# Mutations at the interface of a minibinder and a GspE N-terminal domain

The binding site posed a mixed chemical problem: its helices presented leucine and isoleucine side chains among charged and polar ones, so a binder had to cover nonpolar surface while accommodating nearby charges. The target was a type II secretion system protein GspE N-terminal domain-containing protein from unclassified Planctomycetota, and the starting design was a 76-residue minibinder that met it with two helices.

Target sequence: MNMRKEPFGRVAVRKGFVTEKEVDEALHFQRQLAQRGEKHKLIGIIMLEMGMLGTTELIDILKEMEVAAAPAASPAGKKA

Starting design: SEEDEDENSAEAIIRRTQRARLAILDGMEAEIKKVEAKSGKGDPKTKKKIIAIIERYLEMIYNIVFDALQELKNNN

The two are predicted to dock like this:
């Protein structure tokens, strides 16, 4: 539900780096920042700041997001 | 009627944009590893520096996406 809006969180859970509860915590924190009028902070940065992720895991997720967006749809006109 | 431009098609723009984003992530990884090698141990100043690097590189990715969306709109 909320994970549909946050591809980073979805990939992070799929890779086993964080739990869905941790993603929910980070999303709540992000929402609180917005409610206070603070600058938008990416959920991956929030997770890094909260200690949920290391830098290697963050980078791995970002690269996976690029690959996941491409391979599932990259074969144009191909049948699955 | 014949499609002649591979560089200006929506597919080519999307592909180039994805390759650029991956290259930026590789550069980000390399810069972070250099910082970690110098500092060594989860030092708070090191963590702040790494977050700044990530934010800077993600901003570059955002600008690339924005430019690609403008190109796709101009081709429409």
């Amino acid at each position: 539900m909320n994970m549909r809006k946050e591809p980073f969180g979805r990939v992070a859970v799929r890779k086993g780096f964080v739990t869905e509860k941790e993603v929910d915590e980070a999303l709540h924190f992000q929402r609180q920042l917005a409610q206070r009028g603070e600058k938008h902070k990416l959920i991956g940065i929030i997770m890094l700041e909260m200690g949920m992720l290391g830098t290697t895991e963050l980078i791995d997720i970002l690269k996976e997001m690029e690959v996941a967006a491409a391979p599932a749809a990259s074969p144009a006109g191909k049948k699955a | 009627s014949e499609e002649d431009e591979d560089e200006n098609s929506a597919e080519a723009i999307i592909r180039r944009t994805q390759r650029a984003r991956l290259a930026i992530l590789d550069g980000m990884e390399a810069e972070i590893k250099k910082v970690e090698a110098k500092s060594g141990k989860g030092d708070p100043k090191t963590k702040k520096k790494i977050i700044a690097i990530i934010e800077r590189y993600l901003e570059m990715i955002y600008n690339i996406v924005f430019d690609a969306l403008q190109e796709l709109k101009n081709n429409n």

All structures and effects on binding came from prediction, not measurement, and are at best plausible estimates. Each design was made from the current lead, the best design up to that point, and compared with it. Mutations always refer to the binder.

## Helix 2 against the nonpolar patch

I51L replaced a helix 2 isoleucine that lay against target Ile45 and Glu49. Weaker binding was computed. Leu51 kept those contacts and added target Leu48, so the contacts did not explain the loss; isoleucine's branching near the backbone may simply have fitted better.

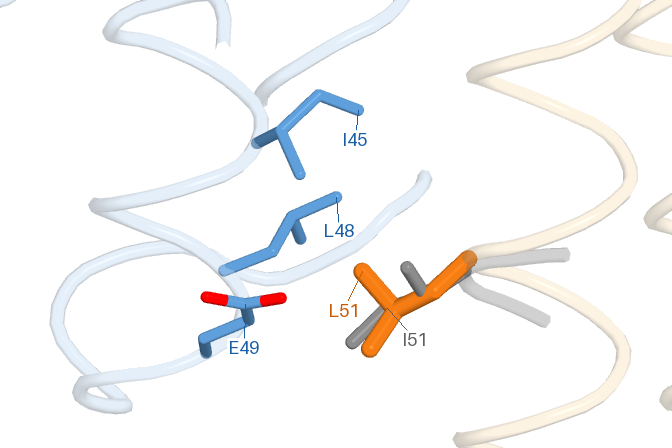
I51L beside target Ile45, Leu48 and Glu49, with the old side chain gray, the new one orange and target residues blue. The close-ups each come from a single predicted structure, whose polar contacts are dashed; a bond that most other predictions lack is treated as absent in the text.

I54A was examined next, one turn along, where Ile54 rested on target Ile45 and Leu58. Predicted binding was essentially unaffected, and the lead was retained. Ala54 only grazed those residues, and binder Ile50 lost contact with target Thr55, suggesting that this packing contributed little.

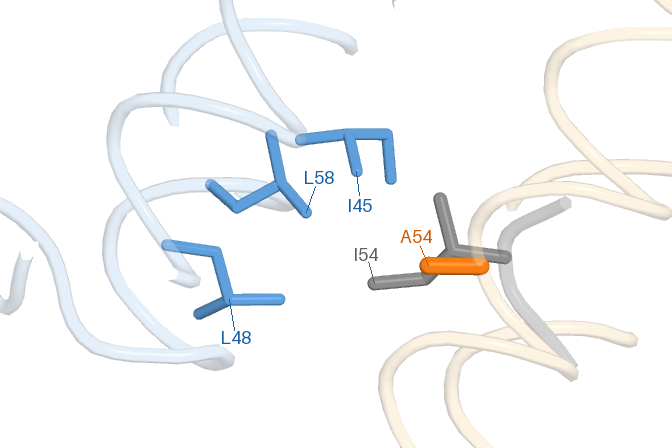
I54A with target Ile45, Leu48 and Leu58.

I50N changed that isoleucine next to target Thr55. With it, the binder was predicted to hold the target more firmly, and this design became the current lead. Asn50 still lay against Thr55, while binder Met28 gained contact with target Ile59. A polar amide may have suited the hydroxyl-bearing threonine, though no new hydrogen bond appeared.

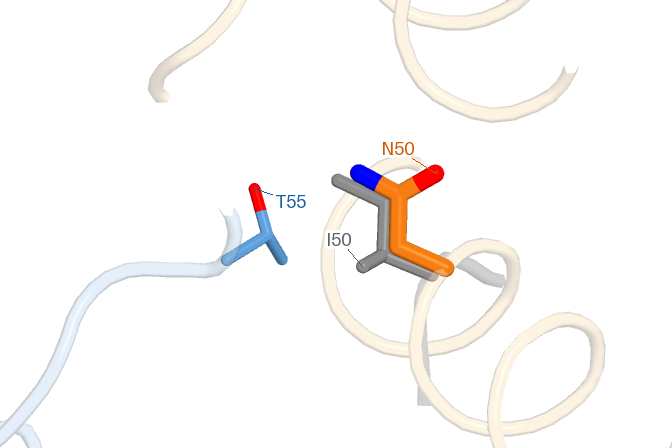
I50N with target Thr55.

## The rim of the interface

Q18L removed a helix 1 glutamine that hydrogen-bonded to the backbone of target Glu66. The prediction flagged a loss of affinity. Leu18 lay against target Glu66 and Ala70, but this packing apparently did not repay the lost hydrogen bond.

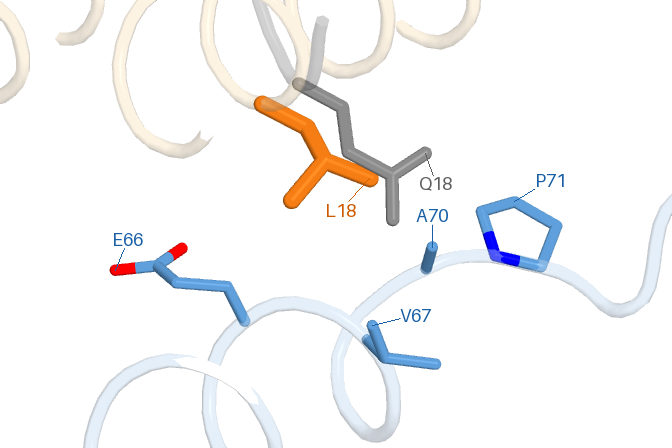
Q18L with target Glu66, Val67, Ala70 and Pro71.

K47M, V65R and L69A were introduced together in helix 2. Lys47 had hydrogen-bonded to the backbone of target Leu48 and Glu49 and leaned on Glu49; Val65 and Leu69 had no lasting target contacts. The binder bearing all three outperformed the current lead in predicted binding and replaced it. Met47 packed against target Leu48, Arg65 formed a salt bridge with target Glu66, and Ala69 remained out of contact. Either new interaction could have helped, but no mutation was isolated.

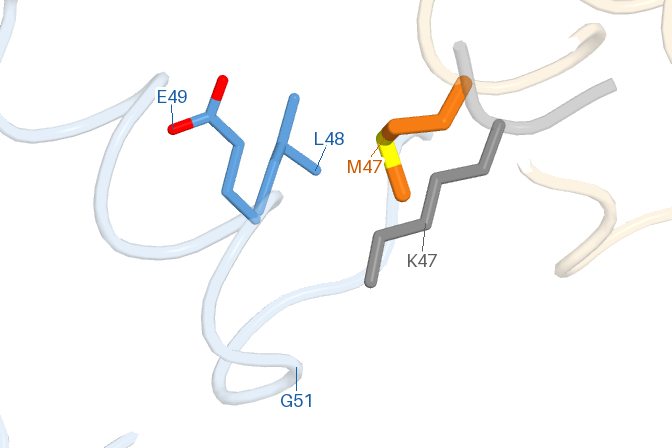
K47M with target Leu48, Glu49 and Gly51.

L22P altered a helix 1 leucine that rested on target Glu66. Predicted affinity was greatly reduced. Pro22 scarcely reached Glu66, the binder shifted, and Arg65 lost its salt bridge, although binder Ile32 gained contact with target Ile59. Proline lacks a backbone amide hydrogen and probably distorted the helix, besides giving up leucine's packing.

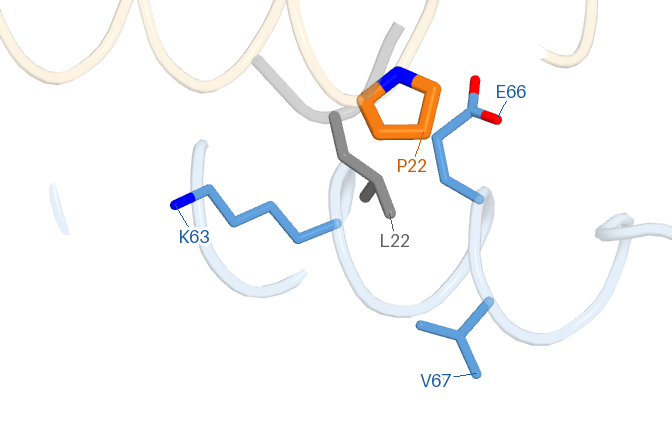
L22P with target Lys63, Glu66 and Val67.

The next design combined R21K, E36D and I51R. Arg21 had packed and formed a salt bridge with target Glu66, Glu36 had hydrogen-bonded to target Thr55, and Ile51 had touched target Ile45 and Glu49. Much weaker binding was computed. Lys21 preserved arginine's interactions, but the shorter Asp36 hardly reached Thr55. Arg51 stayed on Ile45 and paired with Glu49, yet sat near target Lys41. Charge repulsion and the lost hydrogen bond were both plausible causes.

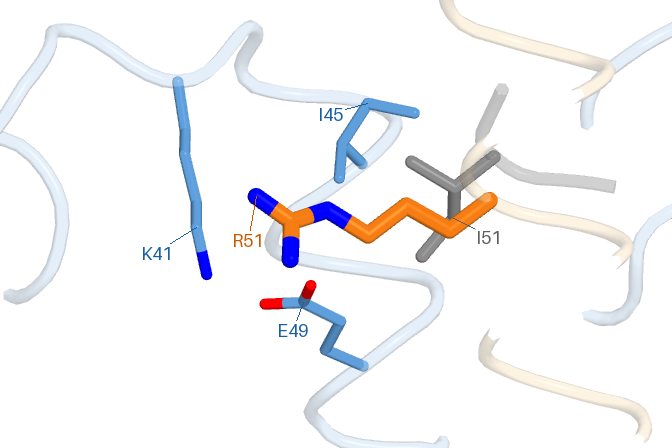
I51R with target Lys41, Ile45 and Glu49.

## Contacts along both helices

M28Y, E29A and R65Q were examined together. Met28 had covered target Ile59 and Leu62, Glu29 had touched target Ile59 and paired with Lys63, and Arg65 had paired with target Glu66. Predicted binding was severely diminished, and the binder could not be placed reliably. New contacts were therefore unknown, though removing salt bridges while adding a bulky ring could have disrupted the fit.

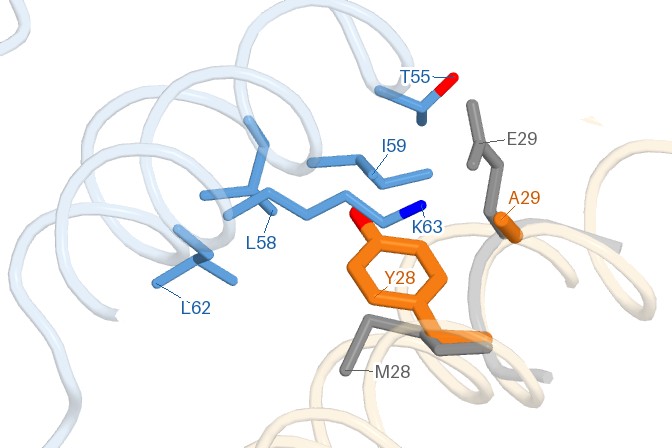
M28Y and E29A with target Thr55, Leu58, Ile59, Leu62 and Lys63.

L25M changed the helix 1 leucine lying against target Leu62 and Lys63. With it, the modelled binder held the target less firmly. Met25 kept both partners and binder Gln18 gained packing on target Glu66, but binder Met28 lost target Leu62. Leucine's compact shape may have left more room for its neighbour.

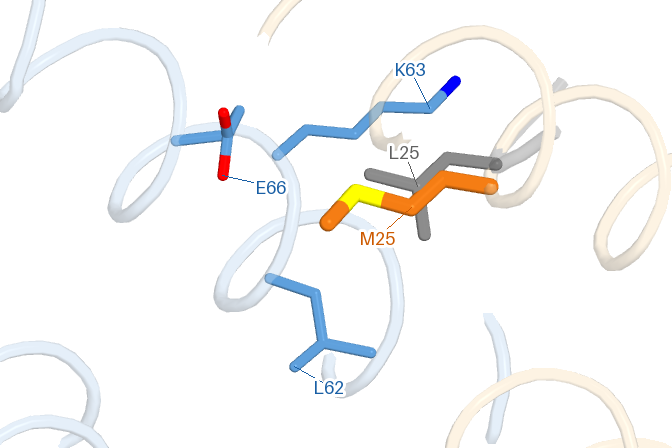
L25M with target Leu62, Lys63 and Glu66.

M47Y replaced the helix 2 methionine that touched target Leu48. The prediction flagged a large affinity loss. Tyr47 instead lay against target Glu49 and hydrogen-bonded to its backbone, while binder Ile51 lost contact with that residue. The rigid ring may have crowded Ile51, and it gave up the nonpolar contact with Leu48.

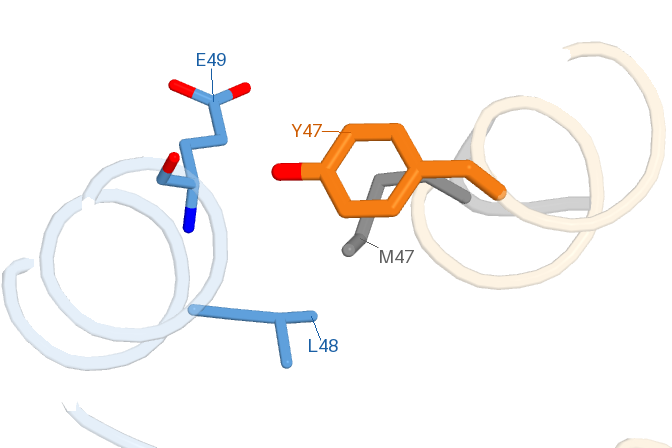
M47Y with target Leu48 and Glu49.

E36L removed the helix 1 glutamate that hydrogen-bonded to target Thr55. The binder bearing it was predicted to underperform the current lead. Leu36 only brushed Thr55, and binder Asn50 lost it, although binder Ile14 gained target Pro71. Together with the earlier aspartate, this suggested a need for both reach and a hydrogen-bond acceptor.

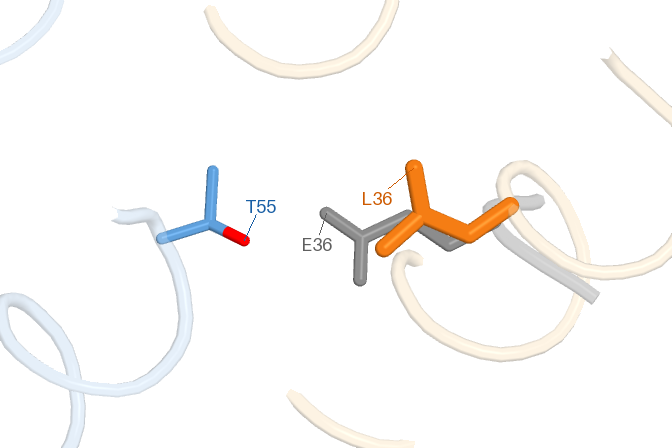
E36L with target Thr55.

L22H, D26T and R65N came together. Leu22 had packed on target Glu66, while Asp26 and Arg65 had formed salt bridges with target Lys63 and Glu66, respectively. Predicted affinity fell sharply. His22 made only glancing contact, and Thr26 and Asn65 made none that persisted. New contacts from binder Ile32 to target Ile59 and binder Met47 to target Thr55 apparently could not compensate, but the individual costs were unresolved.

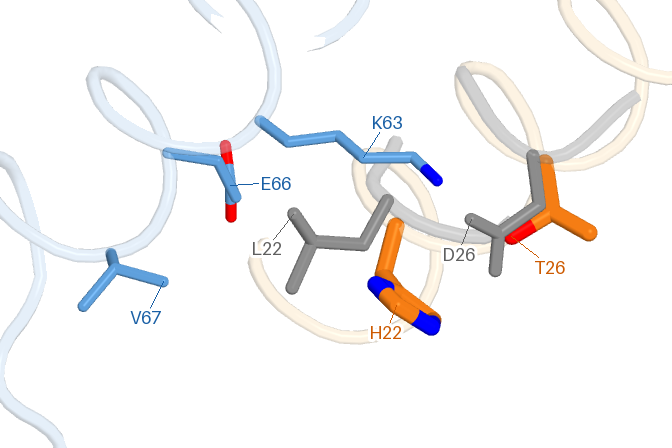
L22H and D26T with target Lys63, Glu66 and Val67.

## The face opposite Leu62 and Lys63, and residues beyond it

D26R reversed the charge of the aspartate paired with target Lys63. Weaker binding was computed. Arg26 found no stable partner, and binder Met28 lost target Leu62. Like threonine, arginine could not sustain the salt bridge, which pointed to a preference for negative charge here.

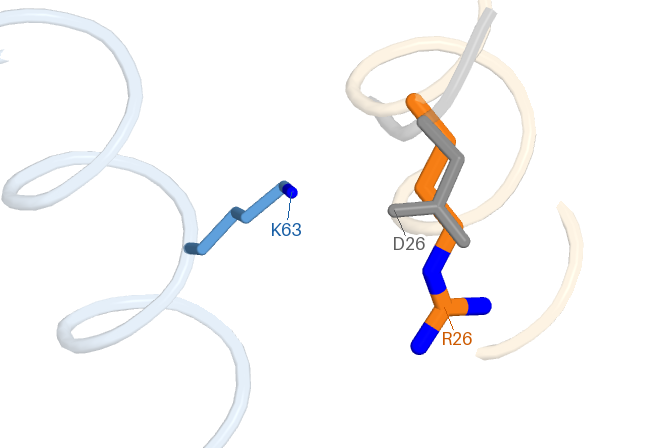
D26R with target Lys63.

L25F was examined at the leucine contacting target Leu62 and Lys63. Predicted binding was diminished. Phe25 also reached target Glu66, and binder Ile32 and Ile51 gained target Ile59 and Leu48, respectively. As with methionine, however, binder Met28 lost target Leu62, suggesting that fit mattered more than added contact.

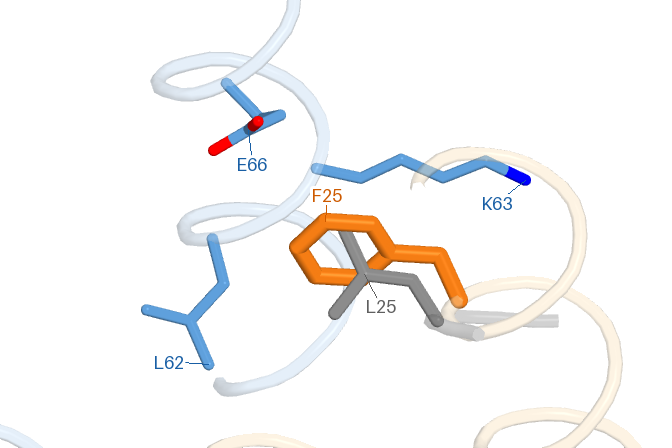
L25F with target Leu62, Lys63 and Glu66.

M28Q altered the helix 1 methionine spanning target Ile59 and Leu62. With it, the binder was expected to hold the target far less firmly. Gln28 retained only Ile59. Its amide, although on a side chain of similar length, was probably a poor match for this nonpolar surface.

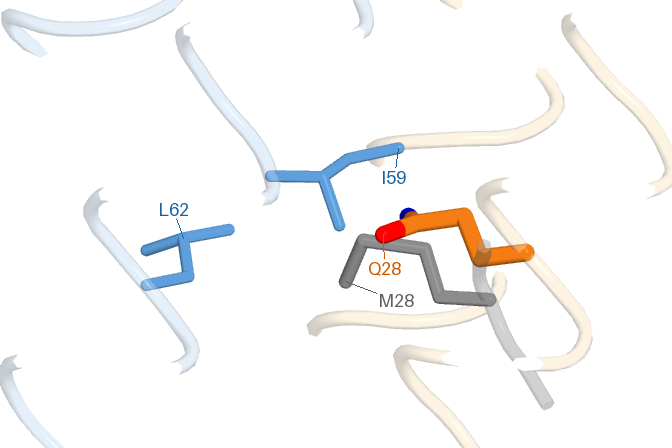
M28Q with target Ile59 and Leu62.

F66L changed a helix 2 phenylalanine that had no lasting target contact. The prediction flagged an affinity gain, and this design became the current lead. Binder Leu66 also stayed out of contact, so the interface offered no direct explanation; an effect on the binder's own packing was possible.

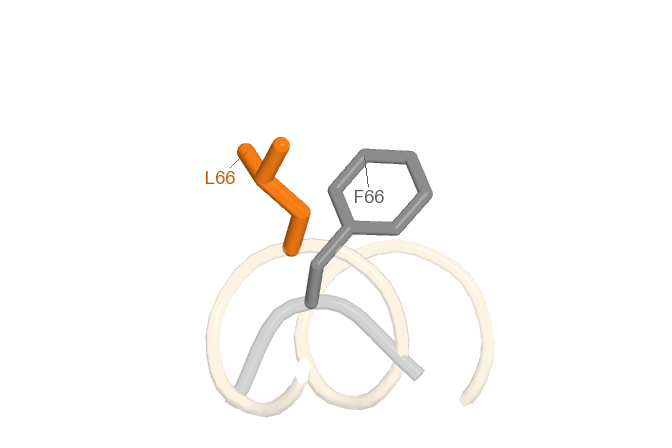
F66L, with no target residue close enough to be drawn.

## What the target wants from a binder

The best design overall carried K47M, I50N, V65R, F66L and L69A. Its predicted binding was far better than that of the starting design, and its interface was modelled with confidence.

Final design: SEEDEDENSAEAIIRRTQRARLAILDGMEAEIKKVEAKSGKGDPKTMKKNIAIIERYLEMIYNIRLDAAQELKNNN

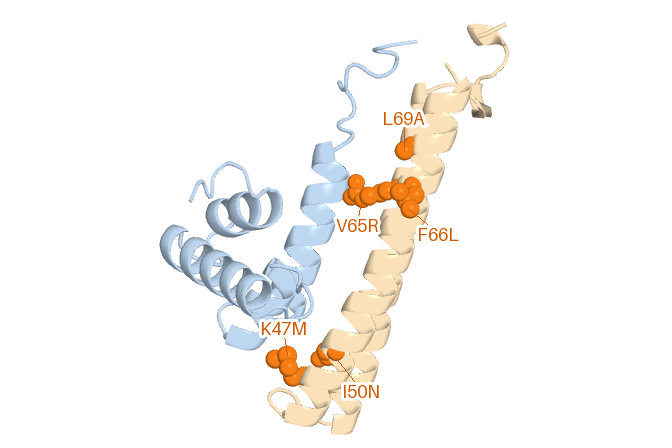
The final complex, with the target pale blue, the binder pale orange and side chains that differ from the start as orange spheres.

The predictions favored a closely fitted nonpolar centre: binder Leu25 and Met28 over target Ile59 and Leu62, with binder Ile51 on target Ile45 and Met47 on target Leu48. Binder position 54 tolerated alanine.

Around that centre, they favored matched polar groups. Binder Asp26 and Glu29 paired with target Lys63, and binder Arg21 and Arg65 with target Glu66, although positions 21, 29 and 65 were changed only in combinations. Binder Gln18 bonded to the backbone of target Glu66, Leu22 packed against its side chain, and Glu36 and Asn50 met target Thr55. Away from the interface, leucine was preferred to phenylalanine at binder position 66.

The predictions disfavored proline at binder position 22, methionine or phenylalanine at 25, positive charge at 26, a polar amide at 28, tyrosine at 47, and leucine in place of Ile51 or the hydrogen-bonding residues at 18 and 36. Extra contacts alone did not reliably improve predicted binding.